# Design review: a minibinder against a Chloroflexota VOC domain-containing protein

Target sequence: MPSPLVYFQIATPDTEAARAFYSALFDWKWGEPGGRSQSVDAQGPGDFDPKGSMLQLAEGVAPFVTPWFRVGDLVATVERALALGAQVLIPIRQGATGTHTCLVRGPDGQTLGIVQA

Starting binder sequence: SEKIKEELKQELYKIAEEPDIEKKYKKYKELIKKVKKVSPFPEIVEEYTRAIDAAFDDPNLSDEQKEMNGGTLVYLLIDKYV

Predicted complex (target, then binder):
């Protein structure tokens, strides 16, 4: 059963430079207006539903990307992640929208989000 | 200290359960004020504050996306800079 990537967050010191780079490379679509926060649709021109965002975190902050995946069974997925050496960063919570999410760190130190379908 | 960091993370977990997005945002900002008082990196705390404000002010992000962005940013701020 697929667990699609449904959202990503890019933190970068220079959103204008990063926007230019990704647009030249991938033909992304950007929400308007641009600024310190900007939405992005990485699926191309035929799919207009925004699927990520870019945020400025300048000077002194290492840039990062946080991917978010939708799964059919969040509890089971988090249990498997722990068995595989992940660390739970933010426990399973029902957020403001009623959606259950979890933030974990994989065994290689990468941060990723998991959302209950 | 690890004790202070863990206390701040526990506050974050409580905020994550707030059902009202506007109240959640206000609570994140109050928690960041506490982080600023104990962090040795006040300029970085300010950068995270600006990023969180920008995300919550972004008209193209859903409430769900604002929450995912906000929670992640506050967690990383506490984890890395406290």
């Amino acid at each position: 059963m697929p667990s699609p990537l449904v959202y990503f967050q890019i933190a970068t010191p220079d959103t204008e430079a990063a926007r230019a780079f990704y647009s030249a490379l991938f033909d992304w679509k950007w929400g308007e207006p641009g600024g310190r926060s900007q939405s992005v649709d990485a699926q191309g021109p035929g799919d207009f539903d925004p699927k990520g965002s870019m945020l400025q975190l300048a000077e002194g902050v290492a840039p990062f990307v946080t991917p978010w995946f939708r799964v059919g069974d969040l509890v089971a997925t988090v249990e498997r992640a722990l068995a595989l050496g992940a660390q739970v960063l933010i426990p399973i919570r029902q957020g403001a929208t009623g959606t259950h999410t979890c933030l974990v760190r994989g065994p290689d130190g990468q941060t990723l989000g998991i959302v209950q379908a | 200290s690890e004790k202070i960091k863990e206390e701040l993370k526990q506050e974050l977990y409580k905020i994550a359960e707030e059902p009202d997005i506007e109240k959640k945002y206000k609570k994140y900002k109050e928690l960041i004020k506490k982080v600023k008082k104990v962090s040795p990196f006040p300029e970085i705390v300010e950068e995270y504050t600006r990023a969180i404000d920008a995300a919550f002010d972004d008209p193209n992000l859903s409430d769900e996306q604002k929450e995912m962005n906000g929670g992640t940013l506050v967690y990383l701020l506490i984890d890395k800079y406290v």

Every structure and binding effect described here is a computational prediction, not a measurement.

1. The first round flags A55I/N69D as probably tighter than the starting design in the prediction. In binder helix 3, A55 only grazes the target, whereas the larger isoleucine rests against target L55. In helix 4, D69 keeps the asparagine's hydrogen bonds to target Y7 and S53. Better hydrophobic fit and a charged acceptor for those hydroxyls are both plausible gains, but this round cannot separate them. The double mutant becomes the incumbent.

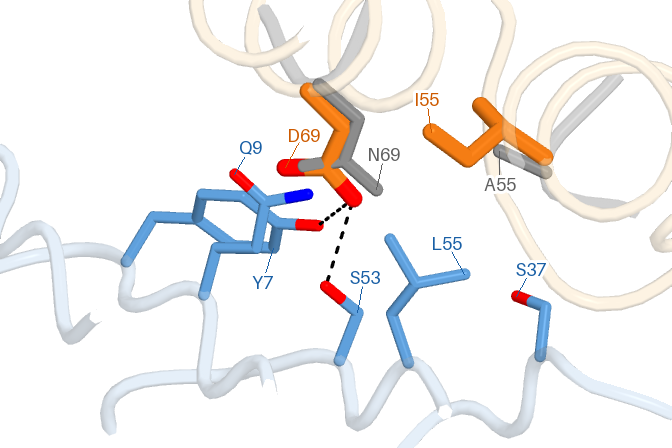
N69D and A55I beside target Y7, Q9, S37, S53 and L55, with old side chains gray, new ones orange and target residues blue. Throughout, dashed lines are the polar contacts of just the one model drawn; the text goes by what most predictions agree on, which may be fewer bonds.

2. As a result of D58H/G71W, predicted affinity falls sharply. H58, in the binder loop before helix 4, bonds to the backbone of target G34 and S37, while W71 in helix 4 meets target I90, R93 and T101. However, the binder loses hydrogen bonds to target E32 and T99, suggesting that the added bulk disturbs its seating. Neither mutation is kept.

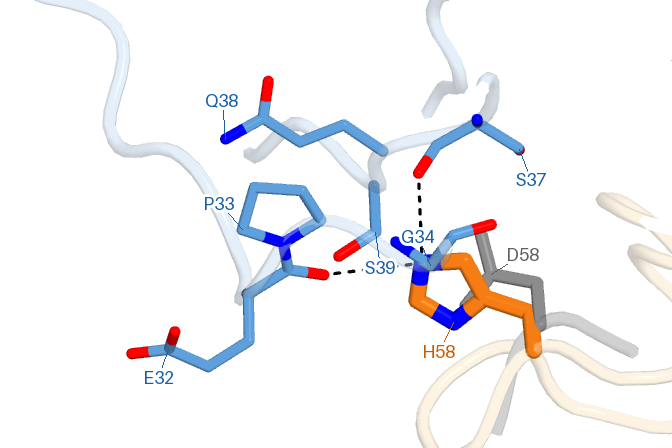
D58H with target G34, S37 and Q38.

3. Following A51Y/D58N, the modelled complex shows improved binding. A51 in binder helix 3 touches target L55; tyrosine also reaches target R36 and L57 and bonds to the backbone of target A58. N58 keeps the aspartate's hydrogen bond to target S37 and adds one to its backbone. Broader ring contact and an amide that can both donate and accept may each help. Both mutations join the incumbent.

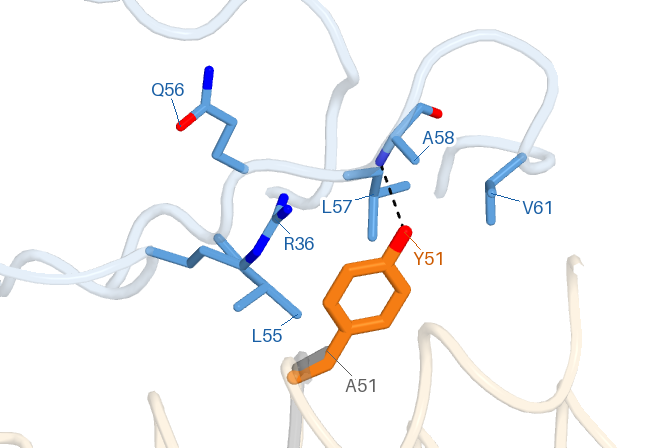
A51Y with target R36, L55, L57 and A58.

4. I21R/Y51R is predicted to weaken binding greatly. In the incumbent, I21 in helix 2 lies against target A96, and binder Y51 covers two target leucines. The variant cannot be placed reliably on the target, so there are no new contacts to interpret. Charge at two largely nonpolar sites, one beside the positive target R36, is a possible cause. The incumbent stays.

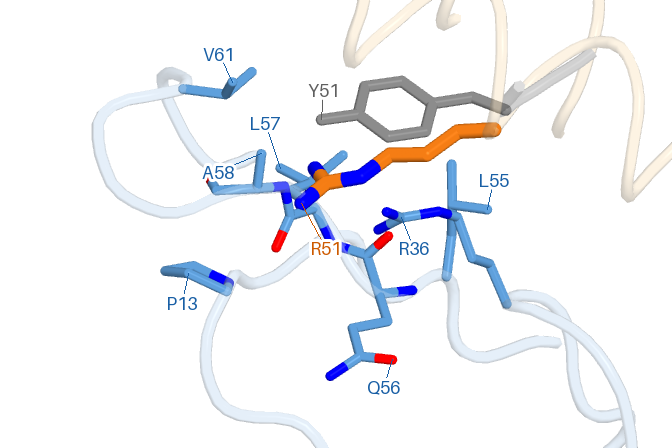
Y51R laid onto the earlier design's pose, with target R36, L55, L57 and A58.

5. A16V makes computed binding stronger. Both side chains, in binder helix 1, lean against target R93, and valine's extra carbons may fit more snugly along the arginine's nonpolar stem. Elsewhere, binder E67 gains a hydrogen bond to the backbone of target T97. The mutation is carried forward.

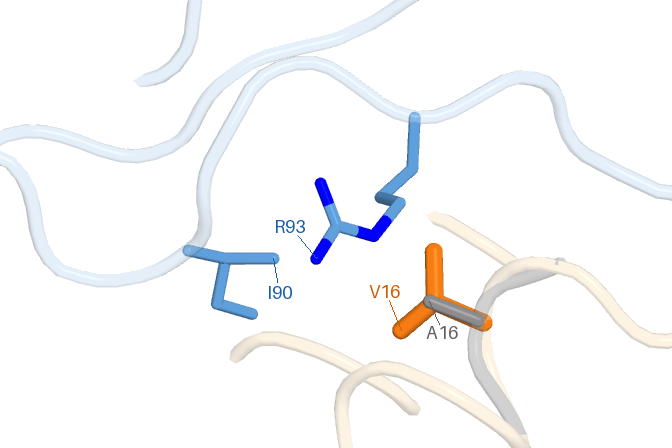
A16V with target I90 and R93.

6. For E47Y, the affinity prediction is a steep decline from the incumbent. Glutamate and tyrosine at this helix 3 position both touch target A58, and the contacts do not explain the drop. Losing a negative charge near target R36 may matter, although the salt bridge they form in the starting design is not evident in the incumbent. The binder keeps E47.

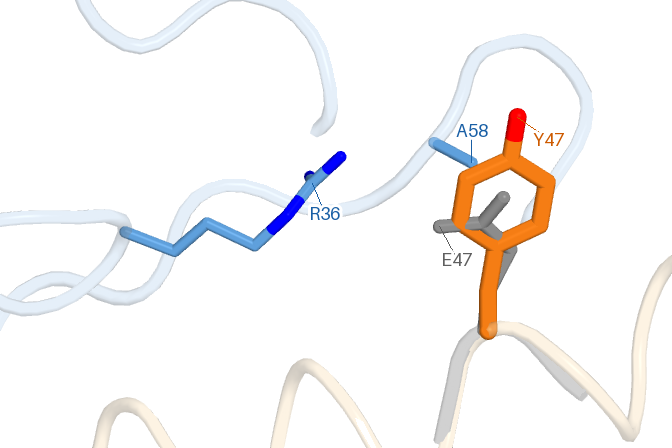
E47Y with target R36 and A58.

7. The prediction marks L73T as probably indistinguishable from the incumbent. L73 in binder helix 4 makes a hydrophobic contact with target F64, whereas the smaller, polar threonine hydrogen-bonds to target Q9. One interaction appears to compensate for the other, and the mutation is not adopted.

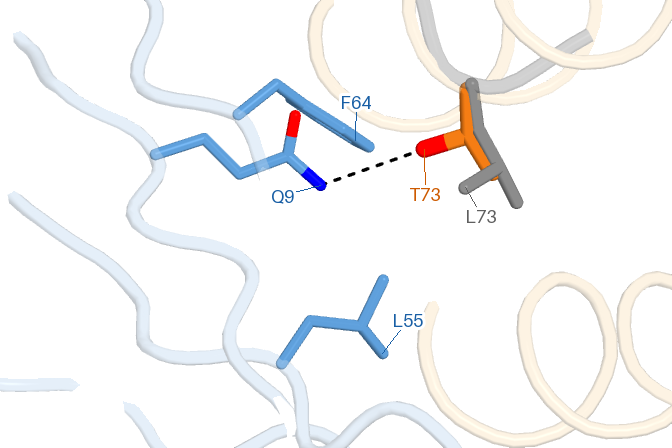
L73T with target Q9, L55 and F64.

8. With N60D, predicted affinity holds about level. Either residue in this binder loop hydrogen-bonds to the backbone of target E32. The two are similar in shape, and the added charge seems to matter little here. The incumbent retains N60.

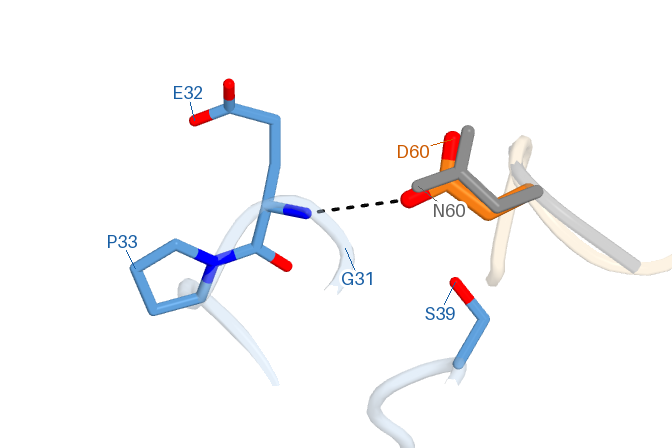
N60D with target G31, E32, P33 and S39.

9. After E67Y/Y81K, the modelled complex shows severely impaired binding. Both mutations lie in binder helix 4. Y67 gives up the glutamate's hydrogen bonds to the backbone of target A96 and T97 for one to target T101. K81 loses the tyrosine's bond to the backbone of target A62 and finds no stable partner. Releasing two target loops could explain the loss, though each mutation's share is unknown. Both are dropped.

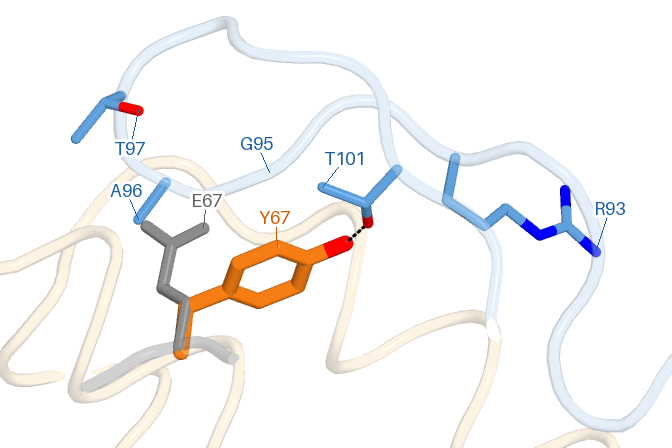
E67Y with target G95, A96, T97 and T101.

10. Y13F is expected to leave binding much as it is. In binder helix 1, phenylalanine loses the hydrogen bond to the backbone of target L89 but sits against target L89, I90 and P91. The ring therefore seems more important than the hydroxyl on this hydrophobic patch. The incumbent is unchanged.

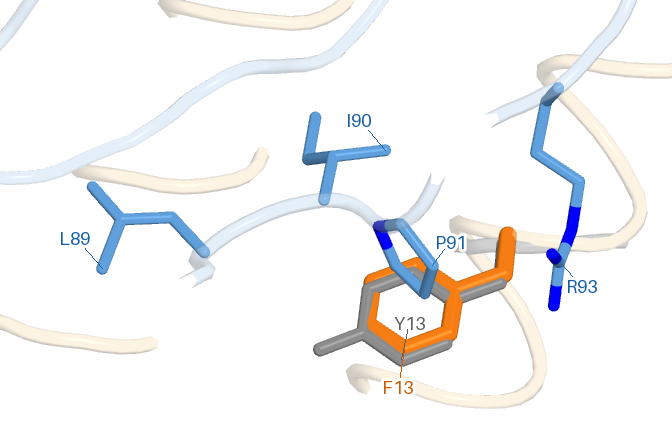
Y13F with target L89, I90 and P91.

11. V16A/D69N makes predicted binding much weaker. Both binder positions revert to their starting residues: A16 still touches target R93, while N69 bonds to target Y7 but no longer to target S53. The drop looks larger than undoing round 5 would explain, which suggests that the aspartate contributes too, perhaps as the stronger acceptor. V16 and D69 stay.

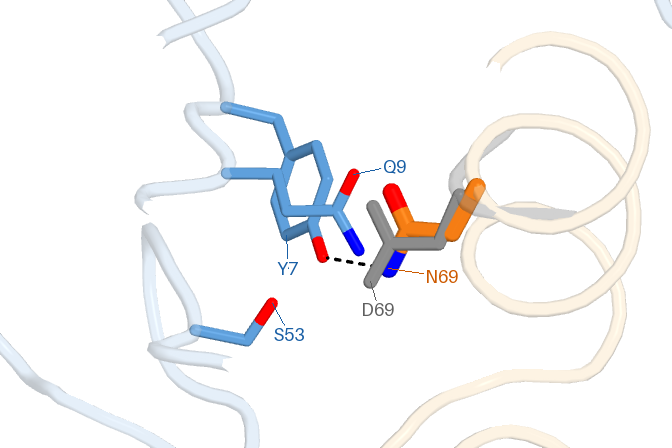
D69N with target Y7, Q9 and S53.

12. For D20N/N60D, computed affinity shows no real departure from the incumbent. Binder loop residue 20 only skims target A96 in either form. D60 keeps the bond to the backbone of target E32 and this time adds one to target S39. That brings no evident benefit, perhaps because water competes for these groups. Neither mutation is adopted.

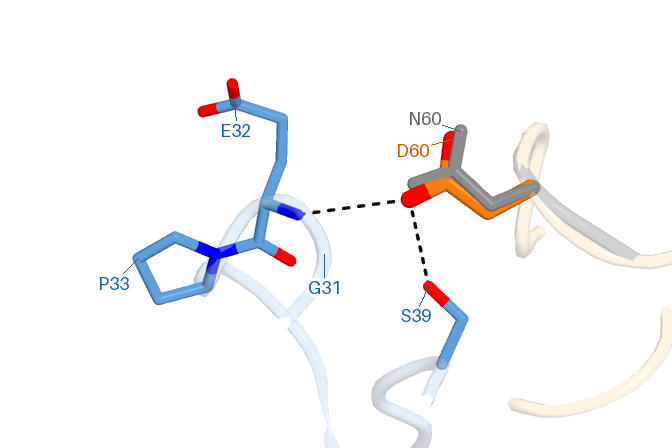
N60D beside target E32 and S39.

13. Y51I/N60S is flagged in the prediction as probably looser than the incumbent. Binder I51 retains contact with target L57 but loses the tyrosine's reach to target R36, L55 and A58. In the binder loop, the shorter S60 no longer bonds to target E32. Either shortened side chain could be responsible, and the pair is set aside.

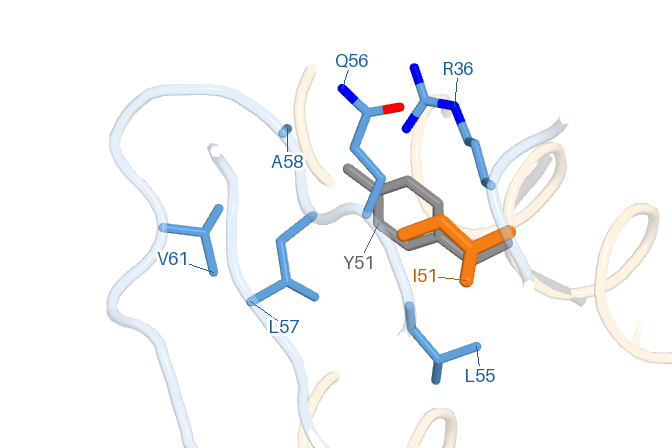
Y51I with target R36, L55, L57 and A58.

14. As a result of E47Y/L61F, modelled affinity decreases. Binder Y47 again touches target A58. In the binder loop, F61 spreads over target S37, Q38, S39 and S53, a surface that leucine hardly reaches, while binder E64 loses its hold on target T99. The decline is milder than with E47Y alone, so F61 may offset some harm, but it is untested by itself. The incumbent stands.

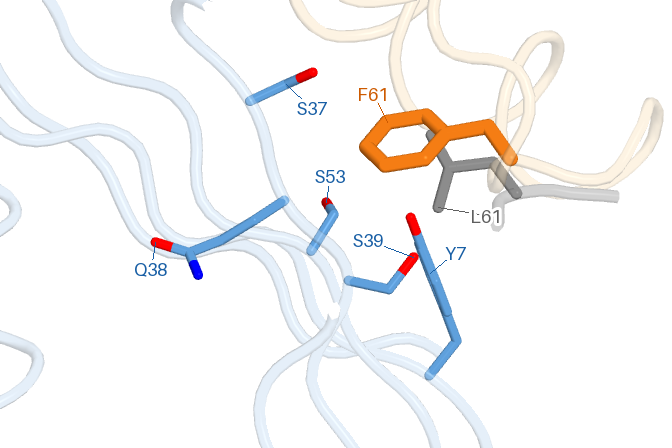
L61F with target S37, Q38, S39 and S53.

15. Following K24W/M68L, the complex is predicted to bind less well. K24 in binder helix 2 brushes target G95 and A96, and tryptophan makes no lasting contact. L68 in helix 4 keeps methionine's contacts with target Y7 and W68 and adds target T101, but binder E67 loses its bond to the backbone of target T97. The branched leucine may fit less easily than flexible methionine, though the contacts do not settle the cause. Neither mutation is kept.

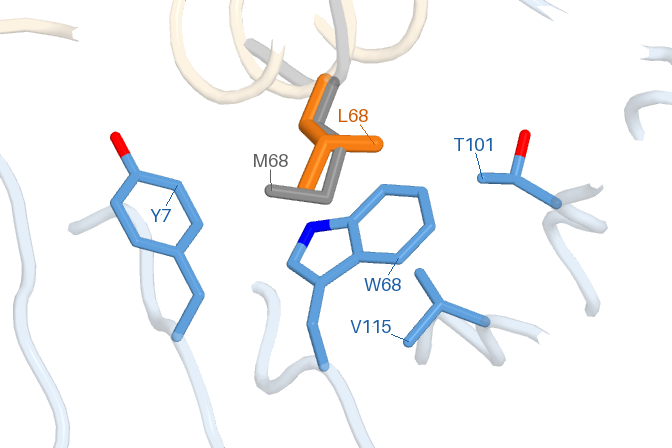
M68L with target Y7, W68, T101 and V115.

16. The expected effect of V16T/K80N is to weaken binding. Binder T16 stays against target R93 and adds a hydrogen bond to it, while N80 in helix 4 largely loses lysine's contact with target A62. The bond from binder E67 to target T97 also disappears. A polar group at position 16 or lost reach at position 80 may outweigh the new bond. Both mutations are rejected.

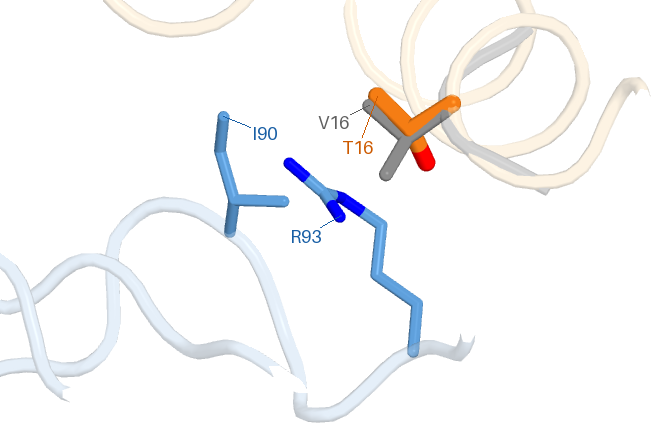
V16T with target I90 and R93.

The best design is the incumbent from round 5, A16V/A51Y/A55I/D58N/N69D. It is predicted to bind far better than the starting design, with a confidently modelled interface.

Final binder sequence: SEKIKEELKQELYKIVEEPDIEKKYKKYKELIKKVKKVSPFPEIVEEYTRYIDAIFDNPNLSDEQKEMDGGTLVYLLIDKYV

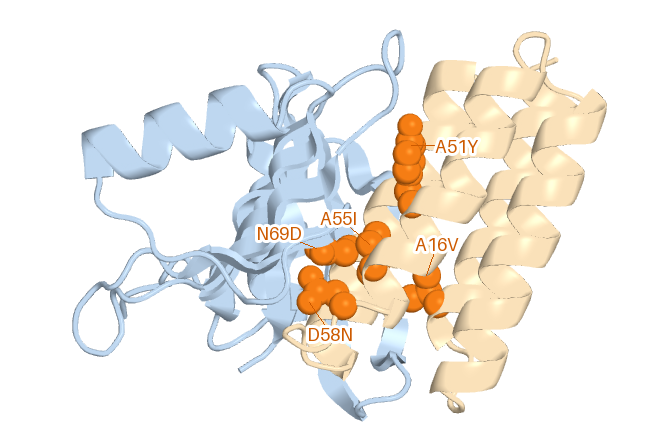
The whole final complex, with the target pale blue, the binder pale orange and side chains that differ from the start as orange spheres.

The predictions favor a binder that covers the target's strands with hydrophobic side chains and hydrogen-bonds to the neighboring loops. In helix 1, that means valine at position 16 against target R93 and an aromatic ring at 13 over target I90 and P91. In helix 3 and the following loop, they favor tyrosine at 51, isoleucine at 55 and asparagine at 58, facing target L57, L55 and S37 respectively, though each was introduced as part of a pair.

In helix 4, the favored design has aspartate at 69 for target Y7 and S53, methionine at 68 against target Y7 and W68, and glutamate at 67 and tyrosine at 81 for loop backbones. Binder Y75, L76 and D79 add hydrophobic contacts and a salt bridge to target R105, but are never varied. Y13F, N60D and L73T are each tolerated.

The predictions argue against tyrosine in place of binder E47. Paired mutations also counsel caution with arginine at 21 and 51, extra bulk at 58 and 71, and changes that give up bonds to the target's loop backbones. An added contact or hydrogen bond does not by itself signal better predicted binding.